The target is an ACT domain-containing protein from a Micrarchaeota archaeon.

Target sequence: MKELLVLAKDRIGLLADLSYILGEAGINIESISADTLGDKAVIHLIVSDDKLGEKVLEKGDFIVMSSDAIVIKVMDKPGELSKVARKLANAKISIKNVQLLTKENNIALYALRVDNAKKAANLLKEYM

Starting nanobody, numbered sequentially along the chain: EVQLVESGGGLVQAGGSLRLSCVASGIELKYRPTAWYRQPPGNERDWVATIHFATTEYADSVKGRFTVSRDNAKNTLYLQMNSLEPEDTATYYCWDEKNKIWGQGTLVTVSS

A model of the two together, with the target as the first chain:
Amino acid sequence: MKELLVLAKDRIGLLADLSYILGEAGINIESISADTLGDKAVIHLIVSDDKLGEKVLEKGDFIVMSSDAIVIKVMDKPGELSKVARKLANAKISIKNVQLLTKENNIALYALRVDNAKKAANLLKEYM
Amino acid sequence: EVQLVESGGGLVQAGGSLRLSCVASGIELKYRPTAWYRQPPGNERDWVATIHFATTEYADSVKGRFTVSRDNAKNTLYLQMNSLEPEDTATYYCWDEKNKIWGQGTLVTVSS
Repeated sequence: MKELLVLAKDRIGLLADLSYILGEAGINIESISADTLGDKAVIHLIVSDDKLGEKVLEKGDFIVMSSDAIVIKVMDKPGELSKVARKLANAKISIKNVQLLTKENNIALYALRVDNAKKAANLLKEYM
Repeated sequence: EVQLVESGGGLVQAGGSLRLSCVASGIELKYRPTAWYRQPPGNERDWVATIHFATTEYADSVKGRFTVSRDNAKNTLYLQMNSLEPEDTATYYCWDEKNKIWGQGTLVTVSS
């Protein structure tokens, strides 16, 4: 099964719309969950066809993050992101890119592109 | 080029029904928010209904009487209008929110 990571504005009907567009393309959703902070939502999808899924979601103006991306929540305090970076370095995971997605209530939401997203996600569960 | 073409307007007696069509080219309606608006004679354009993916919304004045729908295979937007009243007399337009494109309109006249 293949994961898609979708960034969208949080709104009523968001998950229903994702289900509709994937269903129109004949793509089964095996799992769906959402993480939200402020007006942003990150939707984790496990689907039967991730390549076609990415294509049709982009036609619907959804932002599909790369497969090497993970999303974390960290406290918005000095040094908190560097603690994450050190954990990844100690596990020999390279960071390709770091993007701040949003901040709210002293929490920051980051997208990290890494060379081993599965291992990074397991290592950083406490930030998810 | 995005193009929207409405049809189905005409003269109908109060209490009657009418179905409007809007054929789109240059876009795939199943991926876009699209809407029906209407412009009564001498007045501004008023929102009627919106469809985006599986979600529909209606102006309070038409709820329960009008239904917006879409046929993805024909790339056509519909407005089913039931229980028509003289106040529904207007030129009806379809609207593509992303490109800010209007159709040319189709006139609906409801006689008492």

Every structure and binding outcome here was computed by a prediction model, and none was measured.

## Mutant 1

The status of E28W, Y31E, A54R and T55V was a predicted affinity below that of the starting sequence. In the parent, CDR1 Glu28 paired with the target's Lys59, and Tyr31 lay against its Ile21, Lys59 and Gly60. In CDR2, Ala54 met target Tyr20, and Thr55 hydrogen-bonded to target Asp17. The mutant could not be placed reliably, perhaps because it gave up a salt bridge, an aromatic ring and a hydroxyl at once.

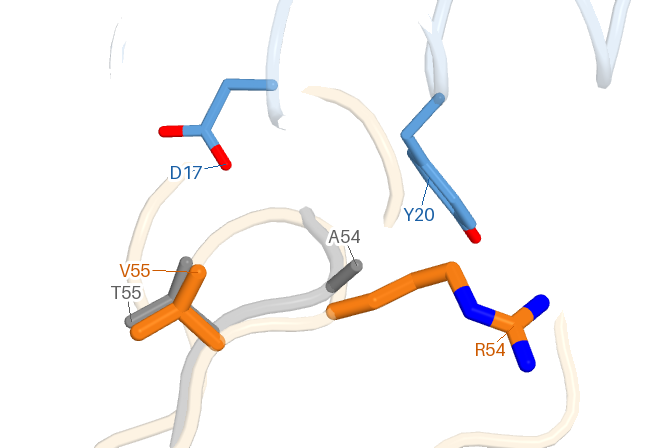
A54R and T55V laid onto the parent's pose near Asp17 and Tyr20, with old side chains gray, new ones orange and target residues blue. These views use one predicted model apiece and draw its polar contacts as dashes; only those that persist from model to model count as bonds in the text.

## Mutant 2

Given H52Q, F53I and E57Y, the model expected improved binding, and this became the parent sequence. In CDR2, Gln52 rested on target Arg11, where histidine had only grazed Asp17. Ile53 kept phenylalanine's contacts with target Asp17, Tyr20 and Ile21 but let go of Gly60 and Phe62. Tyr57 hydrogen-bonded to the backbone of target Ile12, where glutamate had held nothing steadily.

The binder's Ala54 backbone now bonded to Asp17, and its Lys30 met Tyr20 and paired with target Glu24. Framework Arg70 and Asn72 lost hydrogen bonds to Tyr20 and Glu24, respectively. The loop may have seated better, though no single swap could be credited.

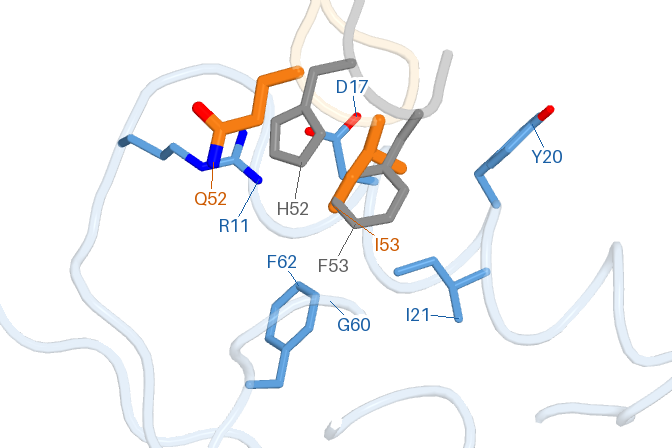
F53I and H52Q beside target Arg11, Asp17, Tyr20, Ile21, Gly60 and Phe62.

## Mutant 3

As far as predicted binding went, Y31M with T55F was strongly detrimental. Methionine replaced the ring lying on target Ile21, Lys59 and Gly60. Binder Thr55 had sat against target Gly13 and bonded to Asp17, a snug polar site probably ill-suited to phenylalanine. No dependable binding mode emerged.

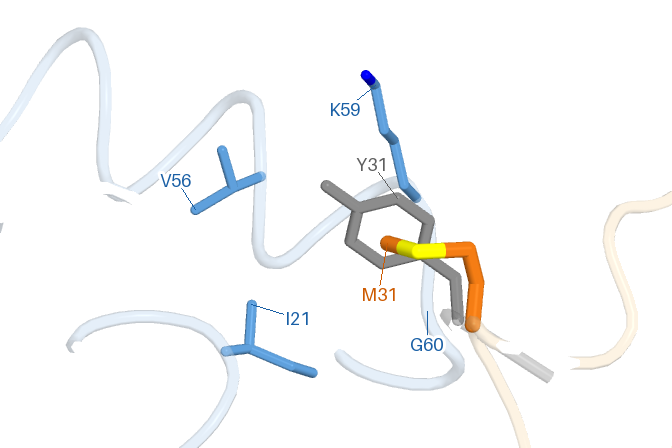
Y31M beside target Ile21, Val56, Lys59 and Gly60.

## Mutant 4

The substitution set Y31W and Y57M was predicted to underperform the parent sequence by a wide margin. Tryptophan kept binder position 31 aromatic but may have been too broad for the surface at target Ile21 and Gly60. Methionine could not reproduce Tyr57's hydrogen bond to the target's Ile12 backbone. The complex was too uncertain to separate these possibilities.

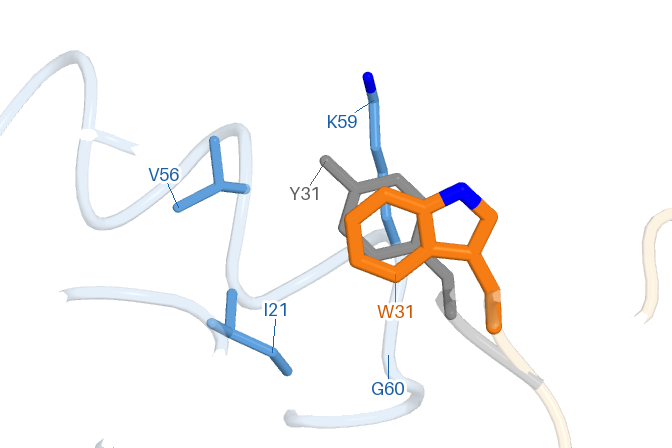
Y31W near target Ile21, Val56, Lys59 and Gly60.

## Mutant 5

With Y31F, Q52D, I53L and K98R, the binder was expected to bind far less avidly. The swaps looked mild: binder position 31 lost a hydroxyl, position 53 changed its branching, and CDR3 position 98 stayed positive for target Asp61. Aspartate at 52 might even have complemented target Arg11. Yet the model found no convincing arrangement, leaving no new contacts to explain the fall.

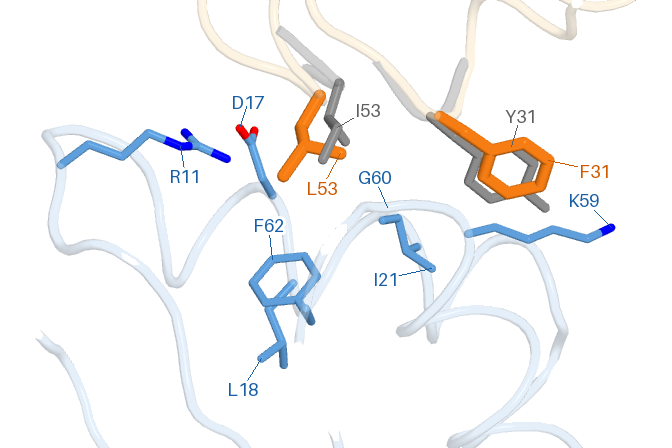
I53L and Y31F laid onto the parent's pose, near target Arg11, Asp17, Ile21, Lys59, Gly60 and Phe62.

## Mutant 6

Next came R32H and P33S, which helped predicted binding and were carried forward. Neither CDR1 position held a steady target contact before or after. Neighbouring Tyr31, however, gained target Val56, while binder Lys30 stopped resting on target Tyr20. The effect was presumably indirect, perhaps through a change in how the loop presented Tyr31.

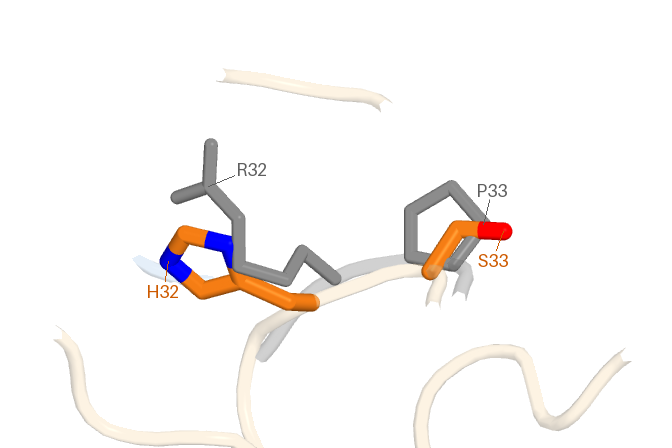
P33S and R32H, with no target residue close enough to draw.

## Mutant 7

For K30L, T56L, K98R and K100E, predicted affinity improved, making this the new parent sequence. Binder Leu30 traded lysine's salt bridge with target Glu24 for packing against Tyr20 and Glu24, while Ile53 lost touch with Tyr20. Arg98, like the lysine before it, paired with target Asp61 and bonded to the Lys59 backbone. Binder positions 56 and 100 made no steady contact in either form. Leucine on the exposed helical surface was a plausible source of the gain, but it was not tested alone.

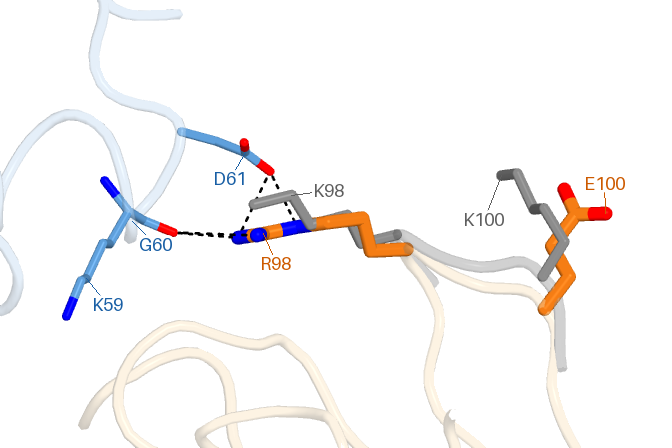
K98R and K100E, shown with target Lys59, Gly60 and Asp61.

## Mutant 8

Given Y31R and T55R, the model expected greatly diminished binding. Binder Tyr31 had covered target Ile21, Val56, Lys59 and Gly60, and arginine would bring a charge to this largely nonpolar patch, beside a lysine. At binder position 55, arginine could in principle pair with target Asp17, but was probably too long to bond as threonine had. No trustworthy complex resulted.

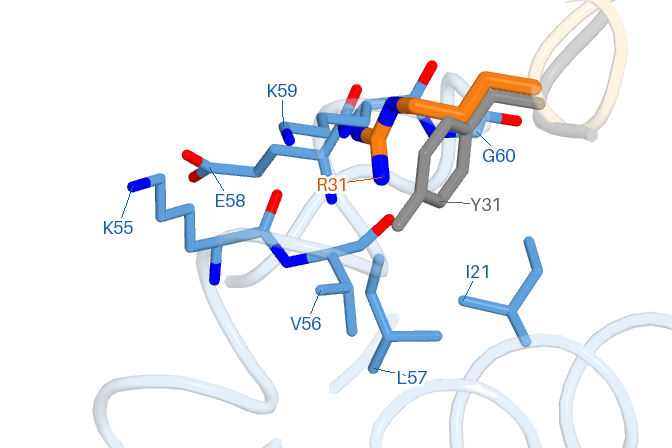
Y31R laid onto the parent's pose, near target Ile21 and the stretch from Lys55 to Gly60.

## Mutant 9

For predicted binding, L30F, Y31M and I53L were highly detrimental. The binder's Leu30, Tyr31 and Ile53 had together covered the target's helical face around Tyr20 and Ile21. The replacements were all hydrophobic, yet the model could not settle on a placement, suggesting that shape mattered as well as greasiness.

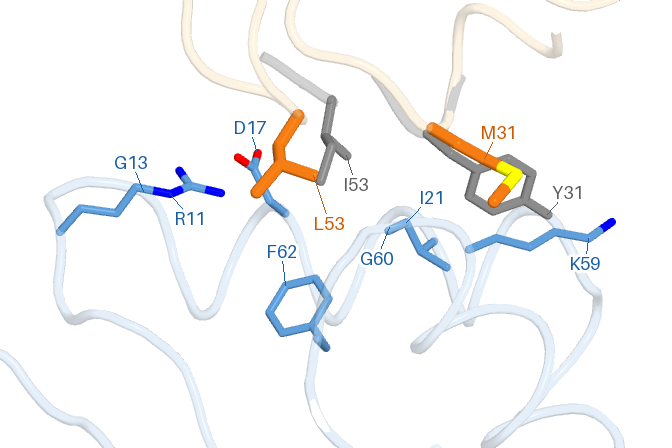
Y31M and I53L laid onto the parent's pose, near target Asp17, Ile21, Lys59, Gly60 and Phe62.

## Mutant 10

The set L30G, Y31F, I53V and Y57W stood below the parent sequence in the prediction. Binder Phe31 kept all of tyrosine's partners, and Val53 held target Asp17 and Ile21 while adding Tyr20, to which framework Arg70 also bonded. Trp57 only brushed target Ile12, much as tyrosine had by this stage. The clearest loss was at binder position 30, where glycine left no side chain to cover Tyr20 and Glu24, and that may have been the cost.

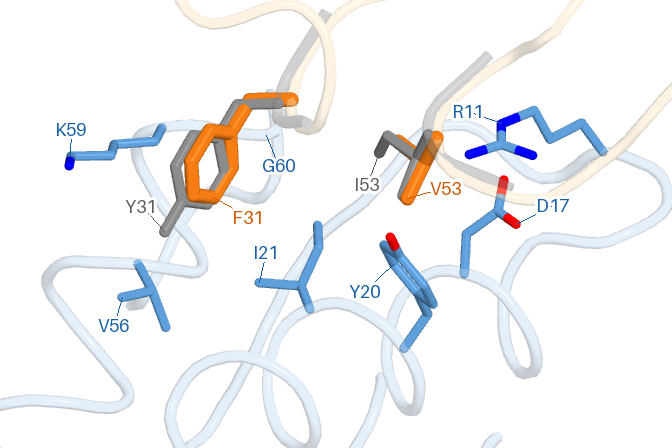
Y31F and I53V among target Arg11, Asp17, Tyr20, Ile21, Val56, Lys59 and Gly60.

## Mutant 11

With L30F, I53S, A54S and T55S, the binder was predicted to hold the target much less avidly. Phenylalanine enlarged the side chain facing target Tyr20 and Glu24. The serines stripped nonpolar surface from the CDR2 tip, which had fitted against target Asp17, Tyr20 and Ile21. Serine could still have bonded to Asp17, but no credible complex formed to show it.

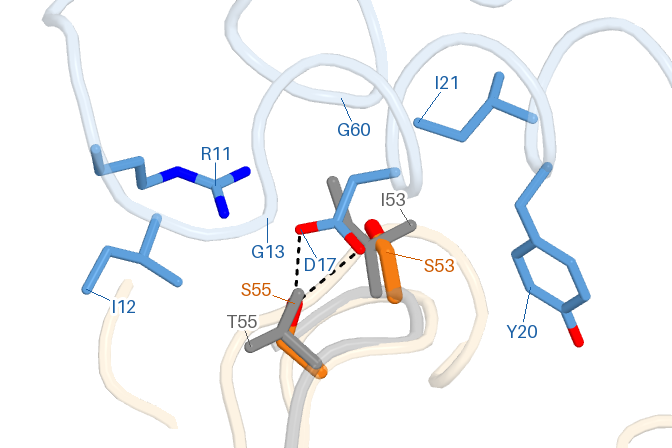
I53S and T55S near target Arg11, Gly13, Asp17, Tyr20 and Ile21.

## Mutant 12

Then came Y31H and A54R, which badly hurt predicted binding. Binder His31 kept target Ile21 and Lys59 but lost Val56 and Gly60. Arg54 preserved alanine's backbone bond to target Asp17 and its contact with Tyr20, yet the binder's Thr55 backbone lost Asp17 and its Asn72 lost Tyr20. Leu30 shifted from target Glu24 to Ile21, and Ile53 picked up Tyr20 and Phe62. These new contacts apparently did not make up for the smaller ring and missing bonds.

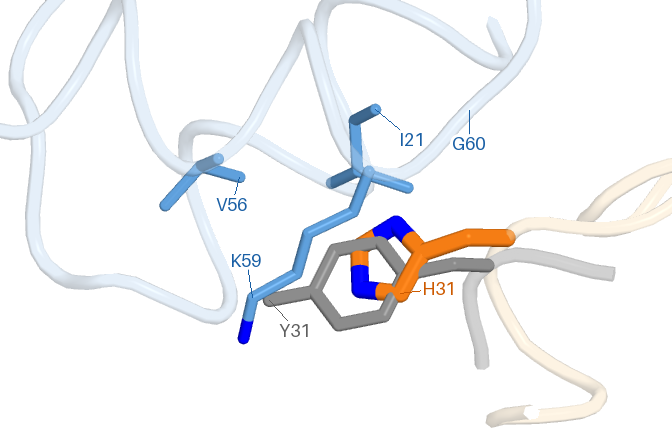
Y31H beside target Ile21, Val56, Lys59 and Gly60.

## Mutant 13

With L30Y and Y31H in place, predicted affinity was sharply diminished. Binder Tyr30 kept leucine's partners, target Tyr20 and Glu24, and Ile53 and Arg70 gained contacts with Tyr20. His31, however, retained only target Lys59. Again the smaller, more polar ring seemed unable to cover the patch that tyrosine had.

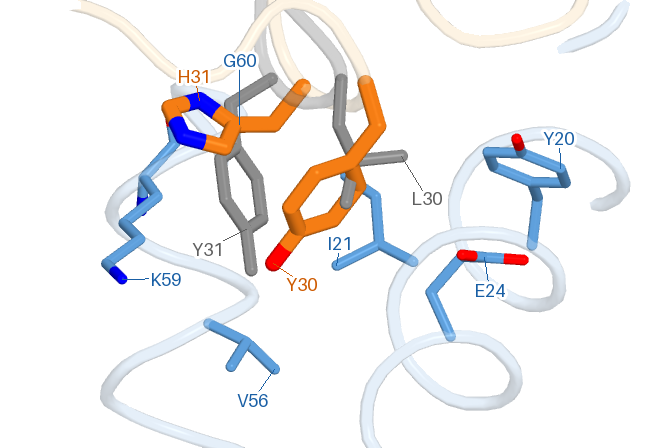
Y31H and L30Y facing target Tyr20, Ile21, Glu24, Val56, Lys59 and Gly60.

## Mutant 14

Given Q52W and T55N, the model expected much weaker binding. Binder Trp52 lay on target Arg11 as glutamine had, and Ile53 gained Tyr20. Asn55 still hydrogen-bonded to target Asp17, but the backbone bonds from binder positions 54 and 55 both disappeared. The loop's close fit around that carboxylate probably mattered more than simply having a polar side chain there.

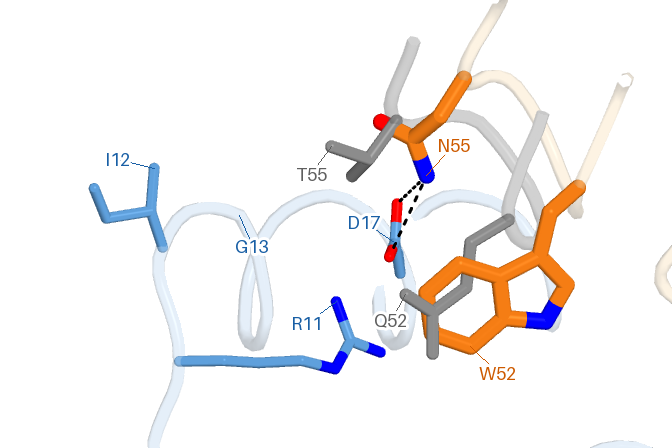
T55N and Q52W beside target Arg11, Ile12, Gly13 and Asp17.

## Mutant 15

In terms of predicted binding, L30I, Q52R, I53H and E97R were very detrimental. Binder Ile30 kept leucine's contacts, and position 97 had no steady partner before or after. His53 added target Phe62 and Gly60, bonding to the latter's backbone, and framework Arg70 bonded to Tyr20. But Arg52 put a positive charge against the target's Arg11, and that repulsion may have outweighed the additions.

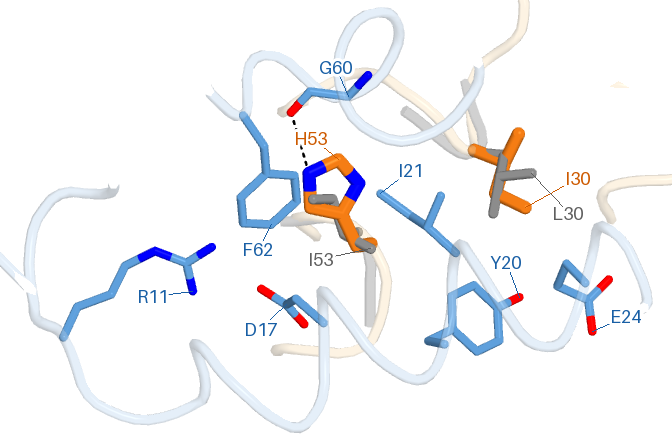
I53H and L30I among target Arg11, Asp17, Tyr20, Ile21, Glu24, Gly60 and Phe62.

## Mutant 16

The pair L30Y and A54G was predicted to fall far short of the parent sequence. Binder Tyr30 kept target Tyr20 but moved from Glu24 to Ile21. Gly54 retained the backbone bond to target Asp17 but lost alanine's contact with Tyr20. Binder Tyr31 also lost Val56, and Asn72 lost Tyr20. New hydrogen bonds from Gln52 and Tyr57 to target Arg11, and from Tyr57 to the Ile12 backbone, seemingly could not offset the looser fit on the helices.

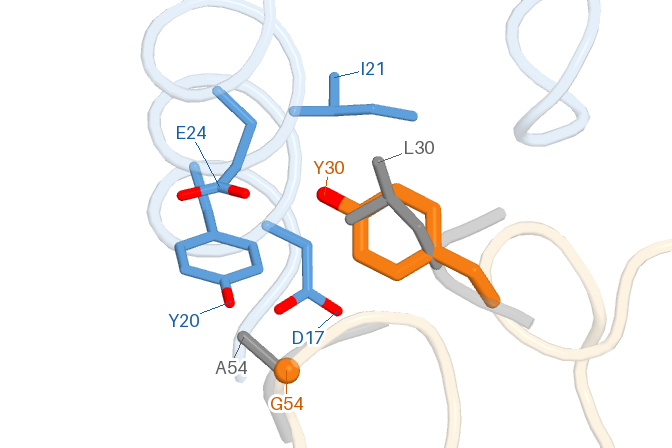
L30Y and A54G beside target Asp17, Tyr20, Ile21 and Glu24.

## What the predictions favored

The best design was mutant 7, carrying H52Q, F53I, E57Y, R32H, P33S, K30L, T56L, K98R and K100E. Its predicted binding was far better than the starting nanobody's, with moderate confidence in the interface.

Final sequence: EVQLVESGGGLVQAGGSLRLSCVASGIELLYHSTAWYRQPPGNERDWVATIQIATLYYADSVKGRFTVSRDNAKNTLYLQMNSLEPEDTATYYCWDERNEIWGQGTLVTVSS

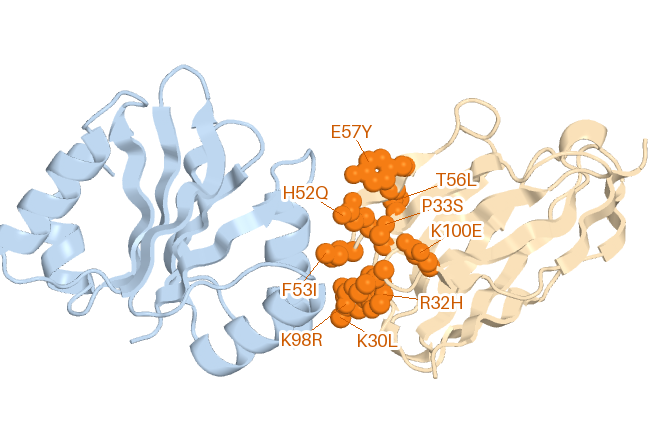
The final complex, with the target pale blue, the binder pale orange and side chains that differ from the start as orange spheres.

The predictions favored close-fitting cover for the target's helical face. That meant tyrosine at binder position 31 over Ile21, Val56, Lys59 and Gly60, leucine at 30 on Tyr20 and Glu24, and isoleucine at 53 on Asp17 and Ile21. Every mutant that replaced Tyr31 fared worse, although each carried other swaps too.

Target Asp17 was best served by a compact Ala54 and Thr55, bonding through both backbones and the threonine side chain. Around the edge, the favored binder offered a neutral Gln52 to Arg11, an acidic Glu28 to Lys59, a basic residue at 98 to Asp61, and a polar Asn72 to Tyr20 and Glu24.

The predictions argued against bulk at binder positions 54 and 55, glycine at 30 or 54, histidine or charge at 31, and a positive side chain facing target Arg11. Extra contacts elsewhere did not rescue mutants that loosened the fit at binder Tyr31 or target Asp17.